# A minibinder against the molybdopterin synthase sulfur carrier subunit

A phenylalanine stands out from one strand of this target, with two isoleucines and a tyrosine on the same face. The protein is the molybdopterin synthase sulfur carrier subunit from Synergistota, and its partner is a helical minibinder of 63 residues. All structures and binding outcomes here are computed predictions, not measurements.

Target sequence: MIRVSFYGMVREIVGEKETQVEAEGSVADLLEALSGRYGMRFGEKVLKTPERDLDLILILNGRHIEHIGGLSAAVKEGDHLAVFPLVGGG

Starting binder: SPEAEARIRSPEEAAEFARELLRERGLERDIPEVATYAAVVFRKSRGSARKVVRAVEQFVRRQ

This is the structural model for those sequences.
């Protein structure tokens, strides 16, 4: 299981502070699993952008994913993903 | 606060601001990721200390 914590507006969109996901593979796979769980509110408000850039700041085990491979960063059992909104985003 | 904004001139100073605020609220051990978040906000906002202070203070207020 991977622990996922939600902060700020993301927490309000998903309706809880934290969840666990059995996602395997990459951060991208984890986000897709979250989209399946929370449906359109997560997929449209969190993942869809005109530029394919996320309106999120994603921190895996204390590291911003940009420094460890971006959406392709590998995830494993016991990992923690912290999901923050991008400042000024809706 | 203008004083906090004046101290934040790098991602590292943004992270330290976040740690300091979390320590004041007893939250530093619970959510250390906010320091990394603050540094990222500073970088993505092209060095806006104001946005860092706002983002971190709003986050702490909602705990």
């Amino acid at each position: 299981m991977i622990r996922v914590s939600f902060y700020g507006m993301v927490r309000e969109i998903v309706g809880e502070k934290e969840t666990q996901v059995e996602a395997e593979g990459s951060v991208a796979d984890l986000l897709e699993a979250l989209s399946g769980r929370y449906g359109m509110r997560f997929g449209e408000k969190v993942l869809k952008t005109p530029e394919r850039d996320l309106d999120l700041i994603l921190i895996l085990n204390g590291r911003h994913i940009e420094h460890i491979g971006g959406l392709s960063a590998a995830v494993k059992e016991g990992d923690h993903l912290a999901v923050f909104p991008l400042v000024g985003g809706g | 606060s203008p004083e906090a904004e004046a101290r934040i001139r790098s991602p590292e100073e943004a992270a330290e601001f976040a740690r300091e605020l979390l320590r004041e609220r007893g939250l530093e051990r619970d959510i250390p990721e906010v320091a990394t978040y603050a540094a990222v906000v500073f970088r993505k906002s092209r060095g806006s200390a104001r946005k860092v202070v706002r983002a971190v203070e709003q986050f702490v207020r909602r705990q």

Each candidate is compared with its parent, the best design so far. Changes are always to the binder.

## The aromatic contacts and the rim

Binder Tyr37 in helix 3 rests on target Ile57 and Phe84, and binder Phe59 in helix 4 on target Tyr7 and Phe84. Would you call p.Tyr37Arg/p.Phe59Ile a stronger or weaker binder?

Prediction: Weaker. The binder cannot be placed reliably. A charge on the hydrophobic patch is a plausible cause, though the changes are not separated.

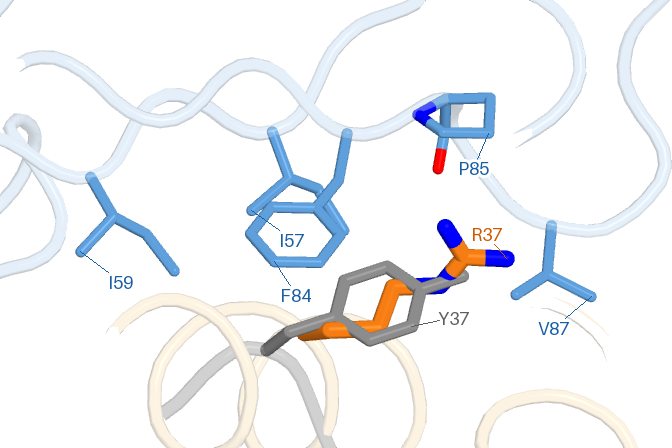
p.Tyr37Arg overlaid on the parent's pose, with the old side chain gray, the new orange, and target Ile57, Ile59, Phe84, Pro85 and Val87 blue. In every panel, a dashed line is a polar contact in that particular model; some don't hold up in repeat predictions, and the text doesn't count them.

Binder Arg62 in helix 4 forms a salt bridge with target Glu12. Does p.Arg62Asp tighten or loosen the modelled complex?

Prediction: It tightens it, and this candidate becomes the parent. Asp62 gives up the bridge and just grazes target Arg11. A negative charge probably suits that neighbour better than a positive one.

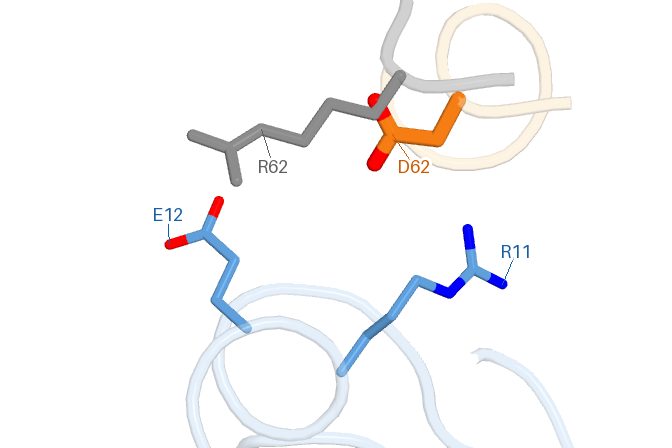
p.Arg62Asp beside target Arg11 and Glu12.

In helix 3, binder Pro32 brushes target Gly62. Binder Glu33 lies across target Ile59, His80, Ala82 and Phe84, hydrogen bonding to the histidine. Does p.Pro32Glu/p.Glu33Val bind more tightly than the parent?

Prediction: No, about as tightly, so the parent stays. Glu32 finds no lasting partner and Val33 keeps only target Phe84, suggesting that the lost contacts are dispensable in this parent.

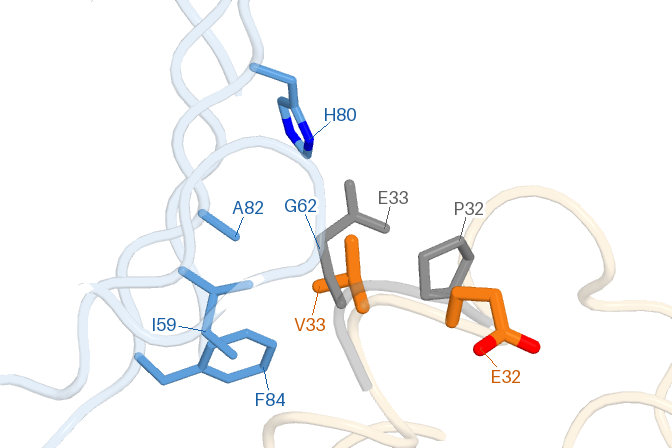
p.Pro32Glu/p.Glu33Val with target Ile59, Gly62, His80, Ala82 and Phe84.

Binder Arg43 in helix 3, and Lys51 and Asp62 in helix 4, lightly touch target His67, Gly88 and Arg11, respectively. Is binding better with p.Arg43Ala/p.Lys51Leu/p.Asp62Ser?

Prediction: No, worse. Binder Leu51 and Ala55 gain packing against target Val87, Ala43 loses contact, and Ser62 still skims target Arg11. Losing the negative charge may outweigh the new packing.

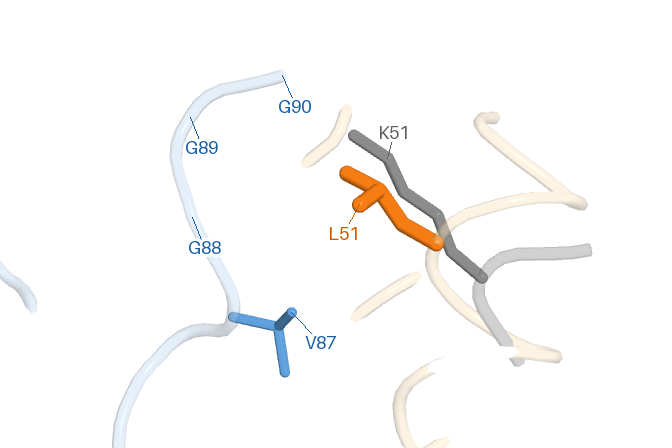
p.Lys51Leu near target Val87 through Gly90.

Binder Glu33 bonds to target His80, while farther along helix 3, Lys44 leans on target Leu86. Would p.Glu33Asn/p.Lys44Glu be stronger or weaker?

Prediction: Weaker. Asn33 keeps that bond and adds one to the backbone of target Gly62, but leaves target Phe84. Glu44 still meets target Leu86. Lost packing, or an acid near target Glu66, could be responsible.

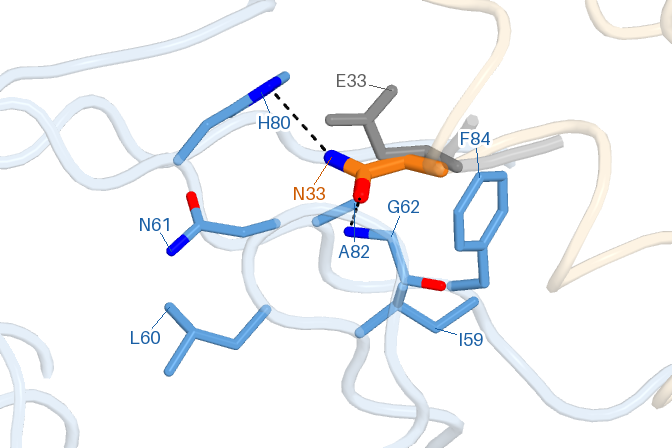
p.Glu33Asn among target Ile59, Gly62, His80, Ala82 and Phe84.

Binder Phe59 now rests on target Tyr7, and the binder's terminal Gln63 grazes target Arg11. Does p.Phe59Ile/p.Gln63Ile tighten or loosen the complex?

Prediction: Neither, and the parent stays. Binder Ile59 reaches both Tyr7 and Phe84 of the target, while Ile63 brushes target Tyr7 and Arg11. Binder Thr36 loses some packing, so gains and losses may cancel.

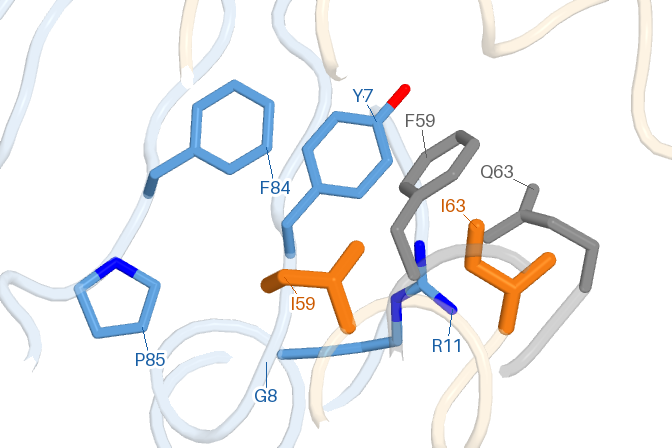
p.Phe59Ile/p.Gln63Ile with target Tyr7, Arg11 and Phe84.

Binder Arg29, in a loop, sits near the similarly charged target Arg3, and binder Asp62 skims target Arg11. Does p.Arg29Gly/p.Asp62Tyr bind more tightly?

Prediction: No, less tightly. Gly29 makes no stable contact, and the backbone of Tyr62 hydrogen bonds to target Arg11. Losing the acid or loosening the loop may cost more than the relieved repulsion returns.

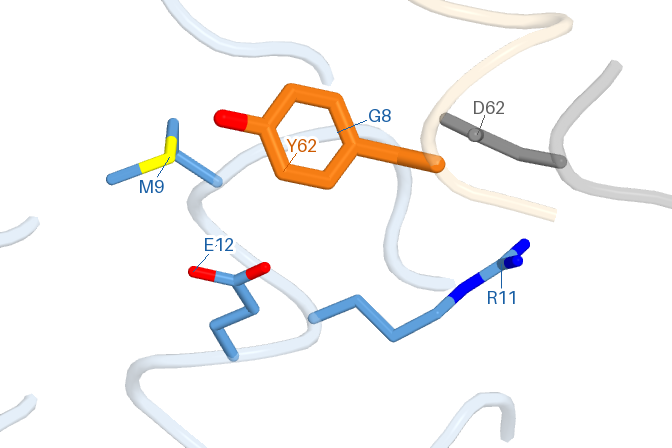
p.Asp62Tyr beside target Gly8, Met9, Arg11 and Glu12.

## Helix 3 across the target's strands

Binder Val40 in helix 3 nestles against target Ile57 and His64. Is binding better with p.Val40Thr?

Prediction: No, worse. Thr40 keeps both neighbours, though binder Glu33 and Thr36 lose some packing. Threonine has nearly valine's shape but trades a methyl for a hydroxyl, so this spot appears to prefer a nonpolar group.

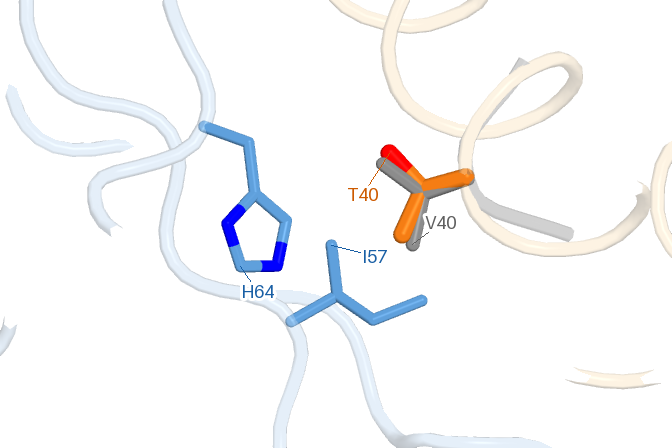
p.Val40Thr with target Ile57 and His64.

Binder Glu33 spans target Ile59, His80, Ala82 and Phe84, while binder Lys44 and Phe59 meet target Leu86 and Tyr7, respectively. Would p.Glu33Met/p.Lys44Asn/p.Phe59Ile be stronger or weaker?

Prediction: Stronger, and all three changes carry forward. Met33 loses the hydrogen bond but extends its packing to target Asn61, and Asn44 only grazes target Ile57 and Leu86. Binder Ile59 covers target Tyr7 and Phe84. Better hydrophobic coverage may explain the gain, but this comparison credits no single change.

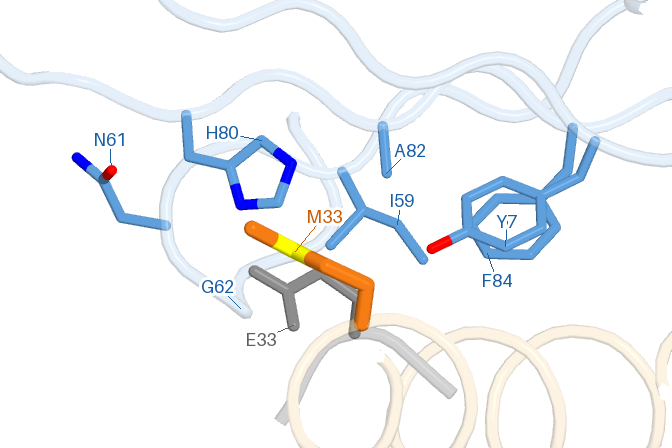
p.Glu33Met among target Ile59, Asn61, His80, Ala82 and Phe84.

Binder Met33 covers that broad patch, Tyr37 rests on target Ile57 and Phe84, and binder Gln63 brushes target Tyr7, Arg11 and Lys17. Does p.Met33Tyr/p.Tyr37Ile/p.Gln63Trp tighten or loosen the complex?

Prediction: It loosens it greatly. Tyr33 and Ile37 still reach the strands and Trp63 meets target Tyr7, but the binder shifts, and its Asp30 and Val34 lose that tyrosine. The redistributed bulk may seat the helix poorly.

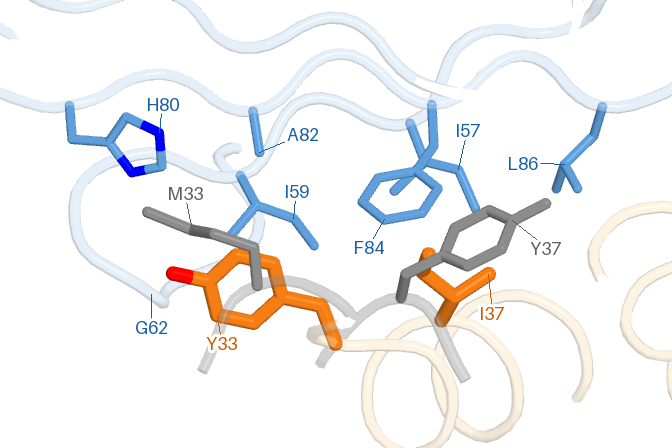
p.Met33Tyr/p.Tyr37Ile with target Ile57, Ile59, His80 and Phe84.

Binder Met33 still lies over the patch around target Ala82, and Asn44 hardly reaches target Ile57 and Leu86. Does p.Met33Glu/p.Asn44Lys bind more tightly?

Prediction: Yes, more tightly, giving a new parent. Glu33 now hydrogen bonds to target Tyr7 while lying against target Ala82 and Phe84. Lys44 meets target Ile57 and forms a salt bridge with target Glu66. These polar links probably help. Both changes are reversions, which points to binder Ile59 as the source of the previous gain.

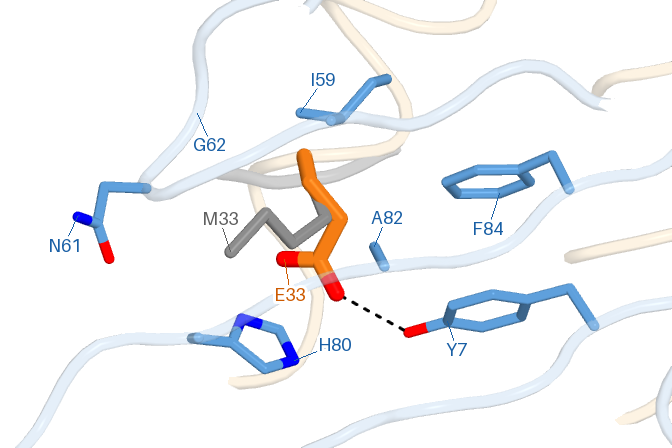
p.Met33Glu among target Tyr7, His80, Ala82 and Phe84.

Binder Ser45 in helix 3 has no consistent contact with the target. Is binding better with p.Ser45Thr?

Prediction: No, far worse. Thr45 just reaches target Val87, while binder Ile31 and Glu33 lose target Tyr7. The branched side chain may disturb how the helix sits, but its own faint contact cannot explain so large a drop.

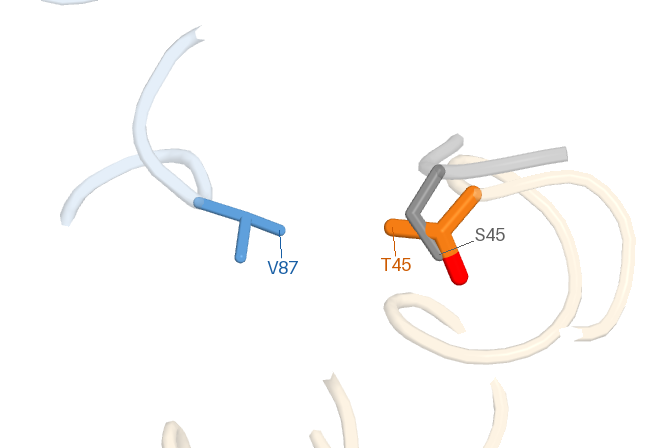
p.Ser45Thr beside target Val87.

In helix 3, binder Thr36 touches target Ile59 and hydrogen bonds to the backbone of target Gly62. Binder Tyr37 and Val40 share target Ile57. Would p.Thr36Val/p.Tyr37Leu/p.Val40Gln be stronger or weaker?

Prediction: Weaker. Val36 cannot make the backbone bond, while Leu37 keeps the tyrosine's partners. Gln40 bonds to target Glu66, which loses its bridge to binder Lys44, and binder Glu33 lets go of target Tyr7. The new polar links seem a poor trade for the old.

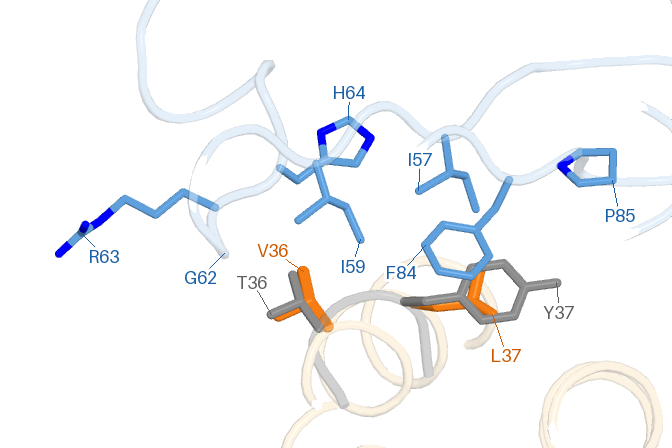
p.Thr36Val/p.Tyr37Leu with target Ile57, Ile59, Gly62 and Phe84.

Binder Arg43 makes glancing contact with target His67. Does p.Arg43His tighten or loosen the complex?

Prediction: Neither, so the parent stays. His43 has no persistent partner, suggesting that this edge contact contributes little.

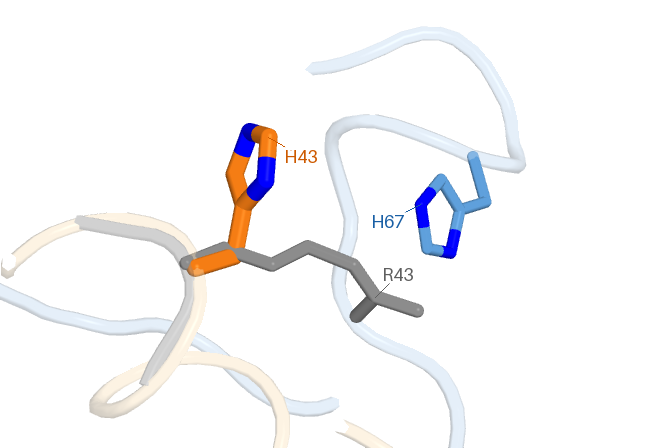
p.Arg43His near target His67.

## Around target Tyr7 and Phe84

Binder Glu33 bonds to target Tyr7, its helix neighbour Val34 rests on target Phe84, and binder Gln63 skims target Tyr7, Arg11 and Lys17. Does p.Glu33Asp/p.Val34Ala/p.Gln63Lys bind more tightly?

Prediction: No, far less tightly. The shorter Asp33 bonds to target His80 instead, Ala34 scarcely reaches target Phe84, and Lys63 puts a positive charge beside target Arg11. Any of these could contribute.

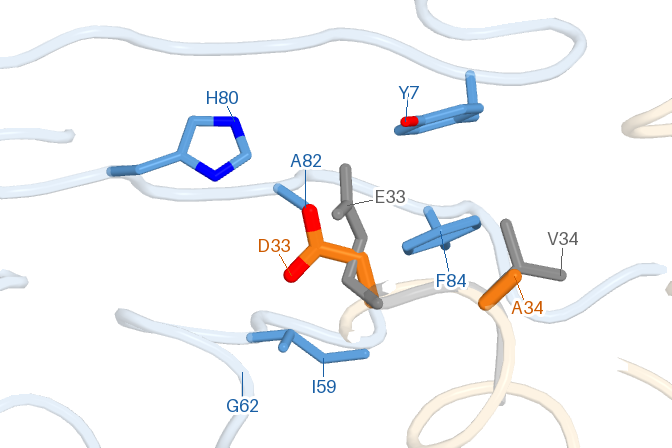
p.Glu33Asp/p.Val34Ala with target Tyr7, His80, Ala82 and Phe84.

Besides its bond to target Tyr7, binder Glu33 lies against target Ala82 and Phe84. Is binding better with p.Glu33Ile alone?

Prediction: No, far worse. Ile33 contacts target His80 and Phe84, but its side chain cannot hydrogen bond, and binder Ile31 and Val34 lose their aromatic partners. Valine and methionine were tolerated in earlier combinations, so glutamate may matter most where it reaches target Tyr7.

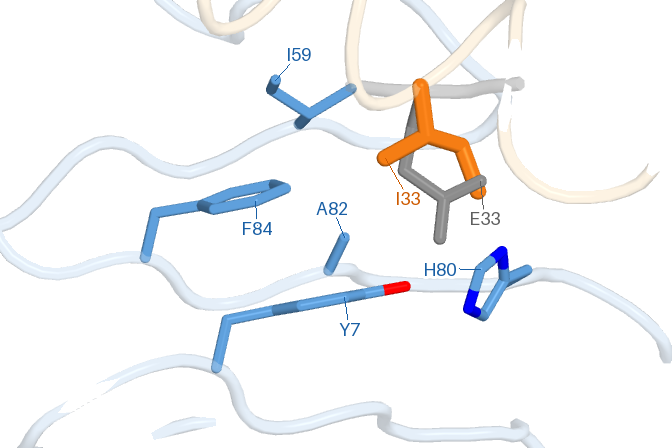
p.Glu33Ile among target Tyr7, Ile59, His80, Ala82 and Phe84.

The binder's loop residue Ile31 leans on target Tyr7, and binder Ile59 on target Tyr7 and Phe84. Would p.Ile31Thr/p.Ile59Phe be stronger or weaker?

Prediction: Much weaker. Thr31 holds no contact, Phe59 keeps only target Tyr7, and binder Glu33 loses its bond to that residue. Both changes plausibly erode the packing around the target's rings.

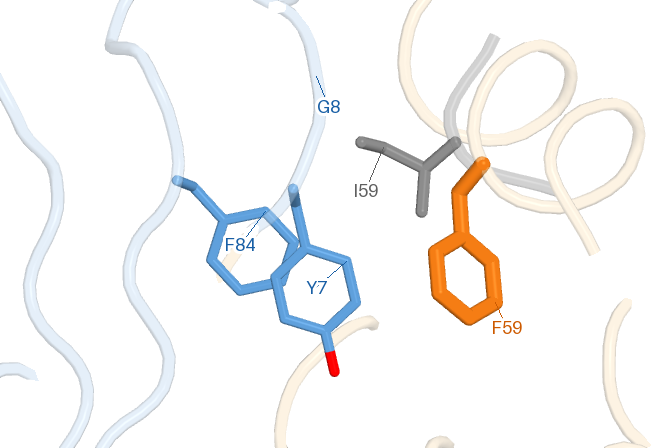
p.Ile59Phe with target Tyr7, Gly8 and Phe84.

## The whole interface

The best design is the candidate produced by p.Met33Glu/p.Asn44Lys. It differs from the start only by p.Phe59Ile/p.Arg62Asp, yet is predicted to bind far better, with a confidently modelled interface.

Final binder: SPEAEARIRSPEEAAEFARELLRERGLERDIPEVATYAAVVFRKSRGSARKVVRAVEQIVRDQ

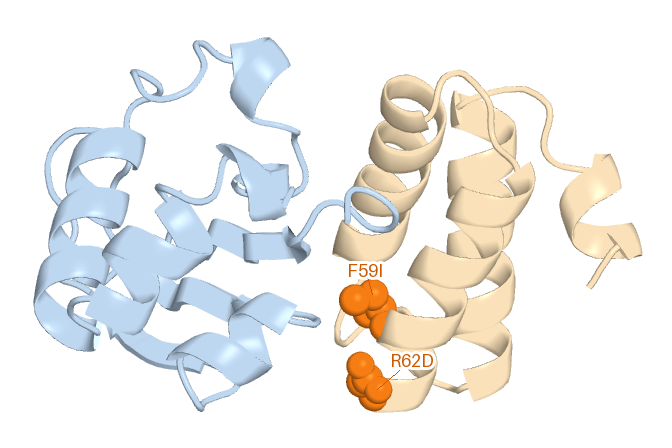
The final complex, with the target pale blue, the binder pale orange and the side chains of p.Phe59Ile/p.Arg62Asp as orange spheres.

The predictions favor hydrophobic cover for target Tyr7, Ile57 and Phe84, supplied by binder Ile31, Val34, Tyr37, Val40 and Ile59. The clearest preferences are valine over threonine at binder position 40 and isoleucine over phenylalanine at 59. Positions 31, 34 and 37 change only alongside others, so their needs are less certain.

Around that core, the predictions favor polar side chains matched to their neighbours: binder Glu33 to target Tyr7, binder Thr36 to the backbone of target Gly62, binder Lys44 to target Glu66, and an acid at binder position 62 near target Arg11. Binder position 43 tolerates histidine. The predictions argue against isoleucine at 33, threonine at 45 and positive charge beside target Arg11, and more tentatively against arginine at 37.